# Fitting an antibody to a DUF4242 protein

A single tryptophan, the only one in the protein, sits in a helix at this binding site, with greasy side chains and charged ones nearby. The target is a DUF4242 domain-containing protein from a Chloroflexota bacterium, and the binder is an antibody Fv.

Target sequence: MNYYLAEMKLRVDAGSDLSWIRQVLDAACRRVDGASPGLKILSAVHIPDDGRLSCIVTAAGREDVQRLFDIALLPSARVLEVVDV

Starting antibody: VH: EVQLVESGGGLVQPGGSLRLSCAASGFTFSDSYLTWVRQAPGKGLEWIGYIGISTGLAYYASWAKSRSTISRDTSKNTVYLQMGSLRAEDMAVYYCARYGGVGVPGMDAWGQGTTVTVSS VL: AIRMTQSPSSFSASTGDRVTITCQASESIKKFVSWYQQKPGKAPKLLIYYSSRLQSGVPSRFSGSGSGTDFTLTISSLQPEDFATYYCAQFGLDPSLELVFGGGTKVEIK

Folding the sequences together gives this model.
């Protein structure tokens, strides 16, 4: 399993409840993972000043992370392999 | 202003094919999901499929998968629907809709639709 | 695939009435339901997403509720412009990757 940083621009209205984003990502993980139990969202944060969503994801490969966001119907992400320090 | 404009509708023959376009403007196209939805006369809404513009990957309803192709041209900010083996039940208004704009899990922008009539 | 059963299919109401439309999913979709309004000859318009969140520009007389399998759209005091057909939809949680609309509810003037 590898660690990935996924970053995307995510515009939201001021005062929006963003808890649905994590729930949609978790649901998408279950849909992708009929056969891939290592695909997990380790953290997800929204950076209001930048209008950016940033996620740390474990997955078998970068393409699995891209499919995750397609299935979650979230904006396209820049996906980088990272290491935990 | 978010705008989606469908075109390419008209009269087609049974067994023929359609190729519809959805021209998008007023938002970042490359970050988007665009969806095709149709509505037969007097009927409800029926999802056809969607495409992730960044990846170019398309996802389809099971009934549409064998005879439909959704594609995009990022240089023209346009999404296409091609469907073959048309039948009378394919007569409908075809809508293009954007999914997920501004953090909204829903189709938050819709085109006016383009009408496909299948002669019998 | 998750089925969305919407009821009633139609009903008559008067201006000022409180209107409630229901939608039931065949399995839990948590709060991932959206509601749309469609007037004749027009494209649908998003009203509510995530079960209860109002889309920008939608009047506060519209509200949504529910979690799990049972969802409602409520119009607290029906206005003349609210006579339309309403659709619920499940989006993003279908195991088959399918998006599913309910069958629609037509609200007619009494």
């Amino acid at each position: 399993m590898n660690y990935y940083l996924a970053e995307m621009k995510l515009r939201v209205d001021a005062g929006s409840d963003l808890s649905w984003i994590r729930q949609v990502l978790d649901a998408a993980c279950r849909r992708v993972d009929g056969a891939s139990p290592g695909l997990k969202i380790l953290s997800a944060v929204h950076i209001p000043d930048d209008g950016r969503l940033s996620c740390i994801v474990t997955a078998a490969g970068r393409e699995d992370v891209q499919r995750l966001f397609d299935i979650a119907l979230l904006p396209s992400a820049r996906v980088l392999e990272v290491v935990d320090v | 202003e978010v705008q989606l404009v469908e075109s390419g509708g008209g009269l087609v023959q049974p067994g023929g094919s359609l190729r519809l376009s959805c021209a998008a403007s007023g938002f970042t196209f490359s970050d988007s999901y665009l969806t095709w939805v149709r509505q037969a006369p007097g009927k409800g809404l029926e999802w056809i499929g969607y495409i992730g513009i960044s990846t170019g990957l398309a996802y389809y309803a099971s009934w549409a998968k064998s005879r439909s192709t959704i594609s995009r041209d990022t240089s023209k900010n346009t999404v296409y629907l091609q469907m073959g083996s048309l039948r009378a039940e394919d007569m409908a208004v075809y809508y293009c809709a954007r999914y997920g704009g501004v953090g909204v899990p829903g189709m938050d922008a819709w085109g006016q639709g383009t009408t496909v009539t299948v002669s019998s | 695939a998750i089925r969305m059963t919407q009821s009633p299919s139609s009903f008559s109401a008067s201006t000022g009435d409180r209107v409630t439309i229901t939608c039931q999913a065949s399995e839990s979709i948590k709060k991932f339901v959206s509601w749309y309004q469609q007037k004749p000859g027009k494209a649908p318009k998003l009203l509510i997403y995530y079960s209860s969140r109002l889309q920008s520009g939608v009047p506060s007389r519209f509200s949504g509720s529910g979690s799990g399998t049972d969802f409602t759209l409520t119009i607290s005091s029906l206005q003349p412009e609210d006579f339309a057909t309403y659709y619920c939809a499940q989006f993003g949680l279908d195991p088959s990757l399918e998006l599913v609309f309910g069958g629609g509810t037509k609200v007619e003037i009494k």

Nothing here is measured: structures and binding outcomes alike are predictions. Numbering runs sequentially along each chain. Antibody residues are labelled heavy or light, and unlabelled ones belong to the target. Each mutant is built on the incumbent, the best design so far, and compared with it.

## Heavy G101S + P105G

Both substitutions fall in CDR-H3. The starting antibody has no reliable placement on the target, so neither old residue has contacts to report. Introducing the pair raises predicted affinity, and this mutant becomes the incumbent.

The antibody now settles into a defined position, yet neither new residue steadily touches the target. Moving a flexible glycine and removing a rigid proline may let the loop take a more suitable shape.

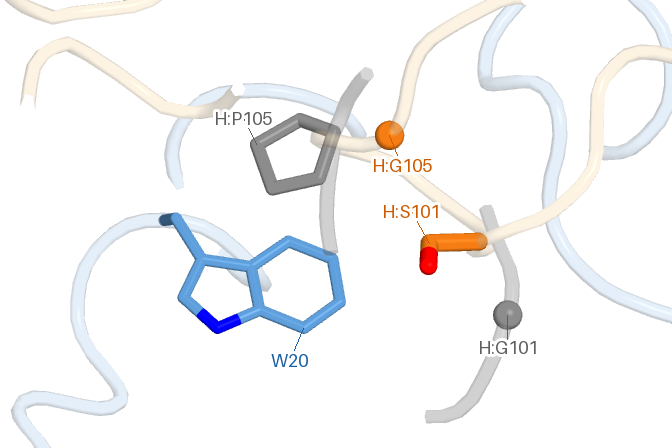
Heavy G101S and P105G with target W20; in close-ups, old side chains are gray, new ones orange and target residues blue. In every panel, a dashed line is a polar contact in that particular model; the text goes by what most predictions agree on, which may be fewer bonds.

## Heavy Y59D + light F32I + Y50W + L97I

Heavy Y59 lies against R67, D70 and I71 and hydrogen-bonds to D70. Light F32 covers the tryptophan, W20, along with Q23 and V24. Light Y50 also meets W20, and light L97 rests on R31 and I71. With these substitutions, the modelled grip loosens sharply.

No dependable binding geometry remains. An aspartate beside D70 could be repelled, but the aromatic contacts around W20 change too, so the cause is uncertain.

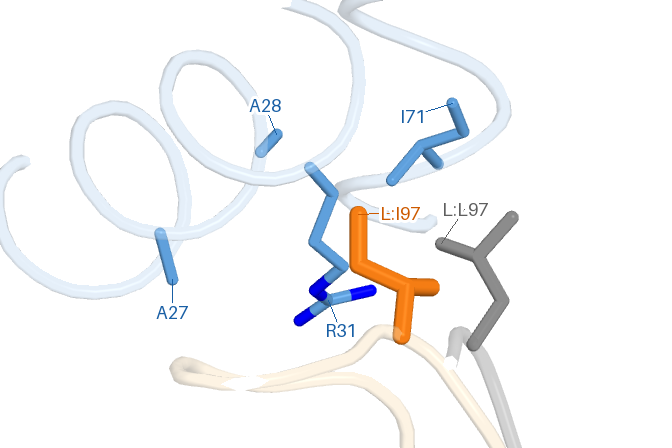
Light L97I, laid onto the earlier pose, with target A27, A28, R31 and I71.

## Light F91Y + L93A

In CDR-L3, light F91 leans on L73, while light L93 brushes Q23, A27, R30 and R31. Predicted recognition is poorer in this mutant.

The tyrosine keeps L73 and adds hydrogen bonds to R31 and the I71 backbone, and the alanine makes only faint contact. However, light F32 loses W20, and light K30 comes close to the similarly charged R30. Those shifts may outweigh the new bonds.

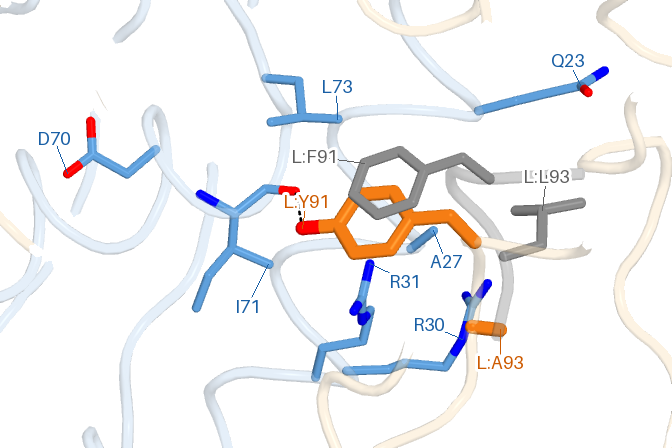
Light F91Y and L93A with target A27, R30, R31, I71 and L73.

## Heavy L57I + light F32M

Heavy L57, in CDR-H2, sits against R67, and light F32, in CDR-L1, spans W20, Q23 and V24. Computed affinity falls relative to the incumbent.

The isoleucine only grazes R67, and the methionine only grazes V24. Both remain hydrophobic, so shape is the likely problem: a flexible chain, for instance, cannot supply the flat face of a ring.

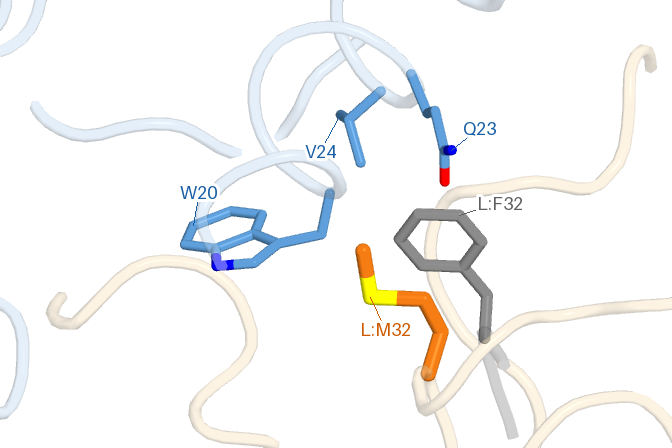
Light F32M with target W20, Q23 and V24.

## Heavy Y33V + G103L

Heavy Y33, in CDR-H1, nestles against D70 and L73 and hydrogen-bonds to D70 and the L74 backbone. Heavy G103 forms a backbone-to-backbone hydrogen bond with L73. Introducing these substitutions greatly lowers predicted affinity.

The complex can no longer be placed with confidence. Valine lacks tyrosine's reach and hydroxyl, and leucine may crowd a spot where the two backbones meet.

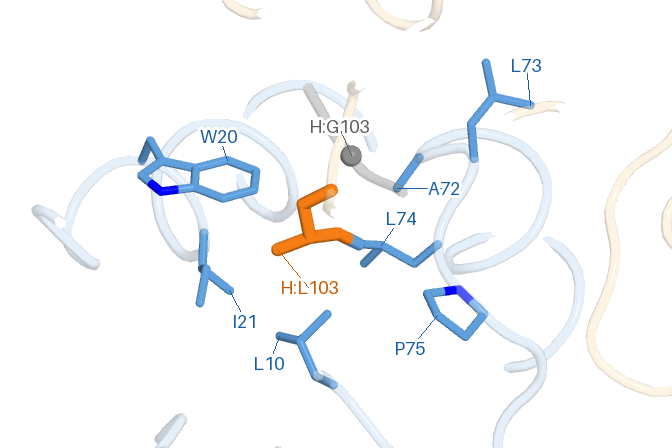
Heavy G103L with target W20, A72, L73, L74 and P75.

## Heavy Y33F + light K30R

Here heavy Y33 keeps its ring but gives up the hydroxyl available to D70 and L74. Light K30, which touches Q23, keeps its charge. The predicted grip loosens.

Even these conservative changes leave the binding position uncertain. That suggests the hydroxyl matters, though the bulkier arginine could also contribute.

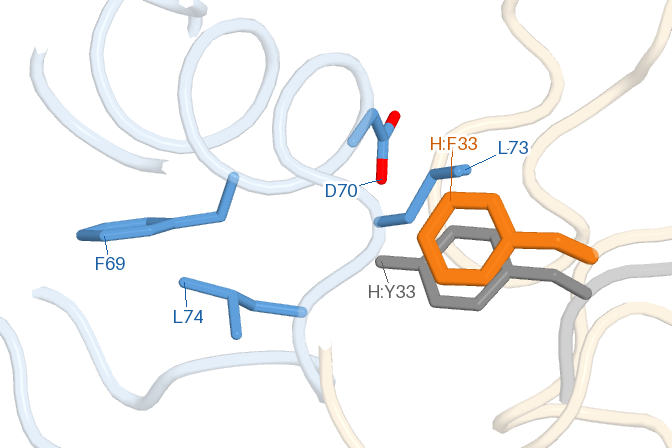
Heavy Y33F with target F69, D70, L73 and L74.

## Heavy Y33W + S54T + Y59S + G103W

Heavy Y33 and Y59 both hydrogen-bond to D70, heavy S54 to S76, and heavy G103 to the L73 backbone. Modelled recognition is much poorer.

The mutant finds no convincing fit. It removes both tyrosines from D70 and brings bulky tryptophans up to L73, either of which could disrupt the interface.

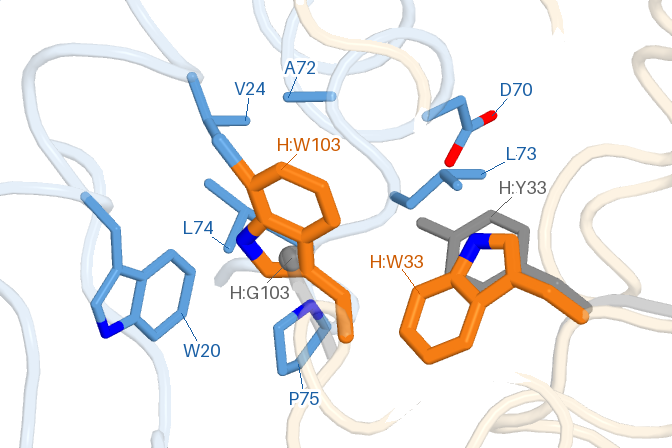
Heavy Y33W and G103W with target W20, D70, L73 and L74.

## Heavy Y59R + V102M

Heavy Y59 bridges R67, D70 and I71, while heavy V102, in CDR-H3, touches L10. Predicted affinity falls steeply.

There is no trustworthy structure to explain why. Arginine might pair with D70, but it would also face the positive R67, and methionine may be too long for the space by L10.

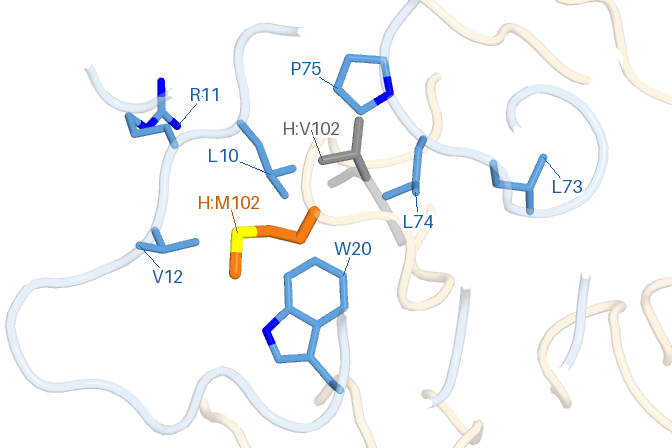
Heavy V102M with target L10, R11, V12 and W20.

## Heavy Y33L + Y99R + light F32L + L97V

Heavy Y33 and Y99 both contact L73, with the former also bonding to D70. Light F32 lies over W20, and light L97 against R31 and I71. These substitutions lower computed affinity by a wide margin.

The antibody's placement becomes unreliable. Stripping out aromatic rings and putting a charge beside the greasy L73 are both plausible causes.

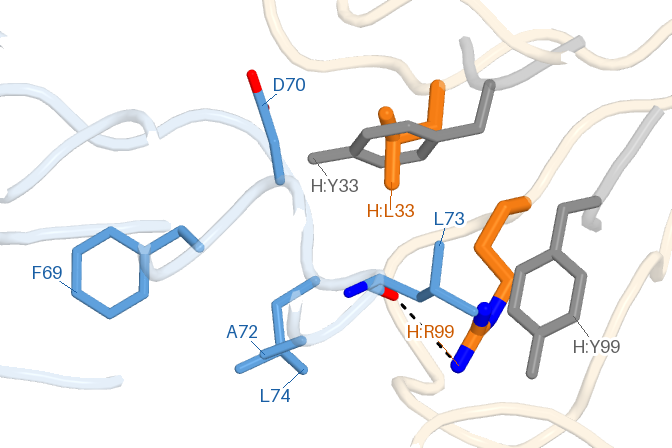
Heavy Y33L and Y99R with target F69, D70, L73 and L74.

## Heavy Y99D + V104I + light L93F + P95I

Heavy Y99 rests on L73 and heavy V104 on W20. Light L93 skims the helix from Q23 to R31, and light P95 just reaches R31. The modelled grip is far looser.

No firm pose emerges. As with heavy Y99R, a charge may be unwelcome next to L73, although the larger side chains elsewhere could also clash.

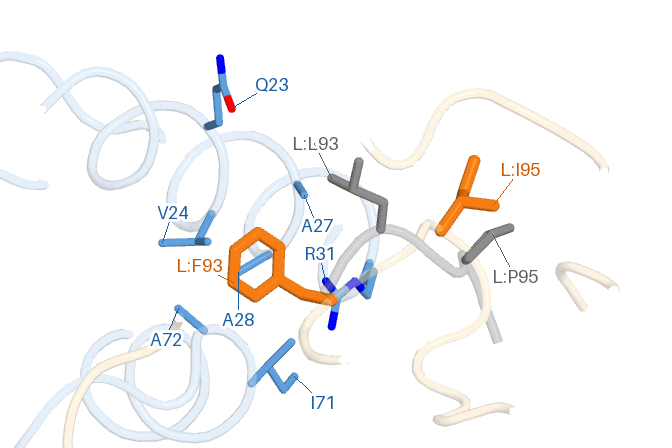
Light L93F and P95I, laid onto the earlier pose, with target Q23, A27, R31 and I71.

## Heavy Y33N + light P95I

Heavy Y33 ties together D70, L73 and L74, whereas light P95 has only its glancing contact with R31. Predicted recognition is far poorer.

The binding geometry is left unresolved. Asparagine can hydrogen-bond, but it is probably too short to replace tyrosine and has no ring to offer L73. Losing the proline may also unsettle CDR-L3.

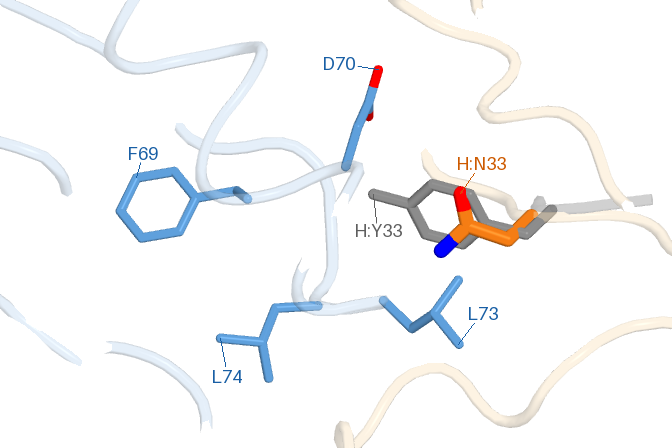
Heavy Y33N with target F69, D70, L73 and L74.

## Heavy S54Y + V102N

Heavy S54, in CDR-H2, hydrogen-bonds to S76, and heavy V102 touches L10. Computed affinity rises, making this mutant the incumbent.

Heavy Y54 lies against Q66, F69, D70 and the loop from P75 to A77, and hydrogen-bonds to the P75 and A77 backbones. The backbones of heavy I53, Y54 and T55 now all bond to D70, which heavy Y59 releases. Heavy N102 bonds to the R11 backbone. The tyrosine probably fills space that serine left empty, though the two substitutions are not tested separately.

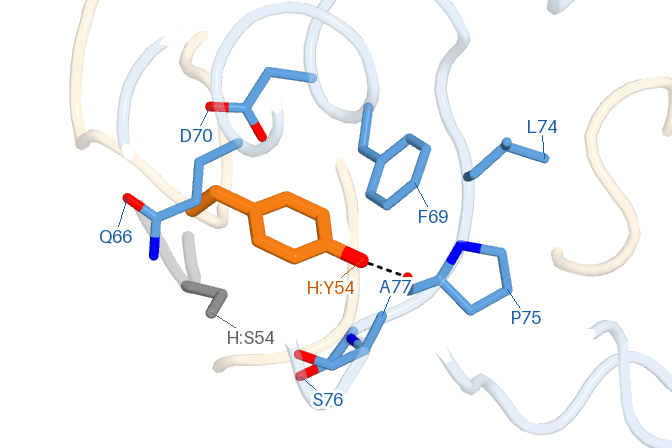
Heavy S54Y, with the old binder laid onto the new pose, beside target Q66, F69, D70, P75, S76 and A77.

## Heavy Y33V + Y54V + G103V + V104R

Heavy Y33 and Y54 both engage F69 and D70. Heavy G103 now lightly touches W20 and L73, and heavy V104 sits against W20. Introducing these substitutions drastically lowers predicted affinity.

The mutant has no credible placement. Valines are unlikely to fill the space of either tyrosine, and the CDR-H3 changes add bulk and charge near W20.

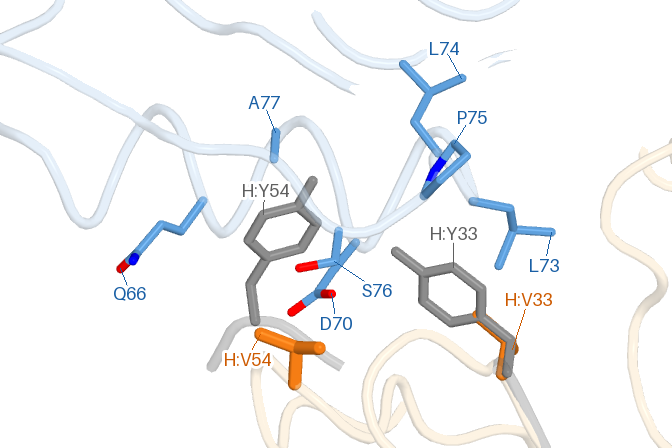
Heavy Y54V and Y33V, laid onto the earlier pose, with target Q66, D70, L73, P75 and S76.

## Heavy Y50F + Y54R

In CDR-H2, heavy Y50 touches L73 and hydrogen-bonds to the D70 backbone, while heavy Y54 fits between Q66, F69 and the P75 loop. The predicted grip loosens greatly.

Phenylalanine keeps L73 but cannot make the hydrogen bond. Arginine reaches only S76, and the CDR-H2 backbone loses its bonds to D70. This suggests that the ring of heavy Y54 helps seat the loop, though the missing heavy Y50 hydroxyl may matter too.

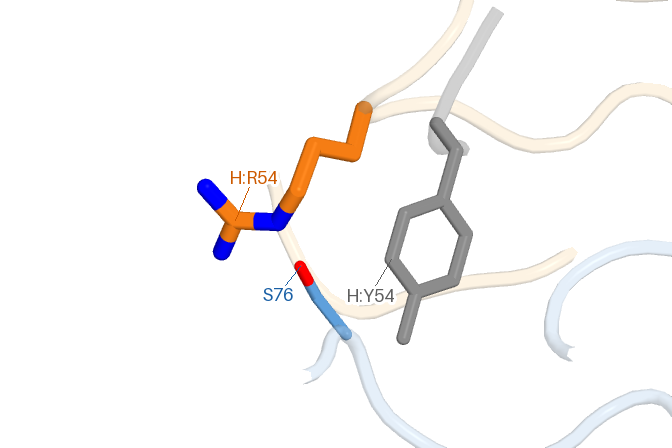
Heavy Y54R, with the old binder laid onto the new pose, beside target S76.

## Light L93A + D94E + P95T + S96P

In this stretch of CDR-L3, light L93 grazes Q23, A27 and R31. Light D94 bonds to R31 through its backbone, light P95 brushes R31, and light S96 makes no lasting contact. Modelled recognition is better, and the mutant becomes the incumbent.

Light E94 keeps the backbone bond and adds a salt bridge to R30, plausibly because glutamate reaches farther. Light P96 settles against R31 and I71, while light A93 and T95 touch only lightly. Elsewhere, heavy D31 gains a bond to S76 and heavy N102 loses its bond to R11. Light L93A also appears in an earlier, weaker mutant, so its own effect is unclear.

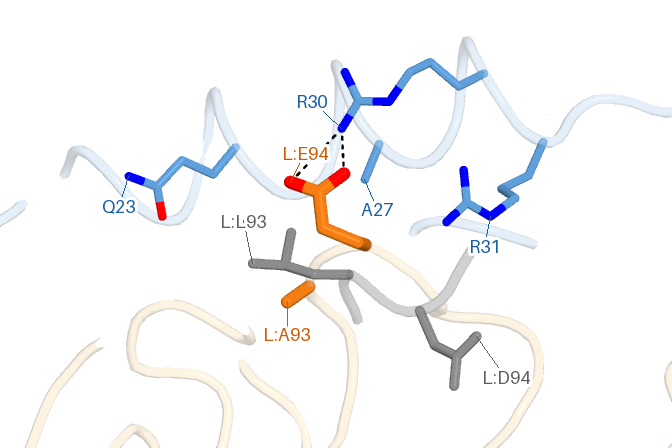
Light L93A and D94E with target Q23, A27, R30 and R31.

## The resulting design

This last mutant is the best overall, carrying heavy G101S + P105G + S54Y + V102N and light L93A + D94E + P95T + S96P. Its interface is confidently modelled, and it is predicted to bind far better than the start.

Final antibody: VH: EVQLVESGGGLVQPGGSLRLSCAASGFTFSDSYLTWVRQAPGKGLEWIGYIGIYTGLAYYASWAKSRSTISRDTSKNTVYLQMGSLRAEDMAVYYCARYGSNGVGGMDAWGQGTTVTVSS VL: AIRMTQSPSSFSASTGDRVTITCQASESIKKFVSWYQQKPGKAPKLLIYYSSRLQSGVPSRFSGSGSGTDFTLTISSLQPEDFATYYCAQFGAETPLELVFGGGTKVEIK

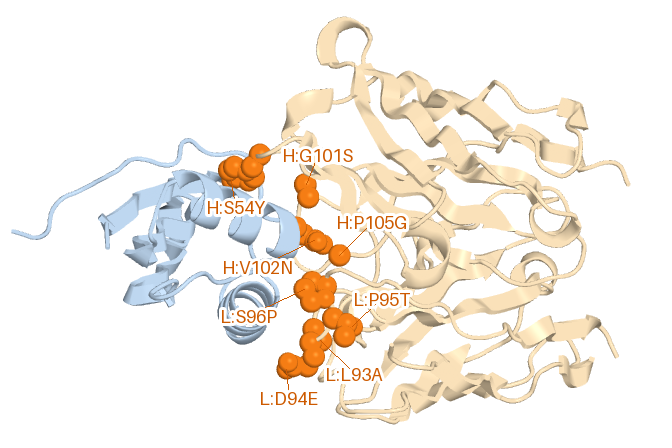
The final complex, with the target pale blue, the binder pale orange and side chains that differ from the start as orange spheres.

## What this target wants

The predictions favor surrounding D70 and L73 with aromatic residues. Tyrosines at heavy 33, 50 and 54 supply both rings and hydrogen bonds, while the CDR-H2 backbone holds D70. Heavy Y99 and light F91 cover L73, and heavy Y59 meets I71.

At W20, they favor light F32, light Y50 and the compact heavy V104, with glycine kept at heavy 103. The R30 and R31 patch suits glutamate at light 94 and nonpolar support from light P96 and L97.

Substitutions always come in groups here, so individual preferences are inferences. Still, the predictions argue against replacing heavy Y33, trading away the rings at heavy 54 or light 32, enlarging heavy G103, or placing a charge at heavy 59 or 99.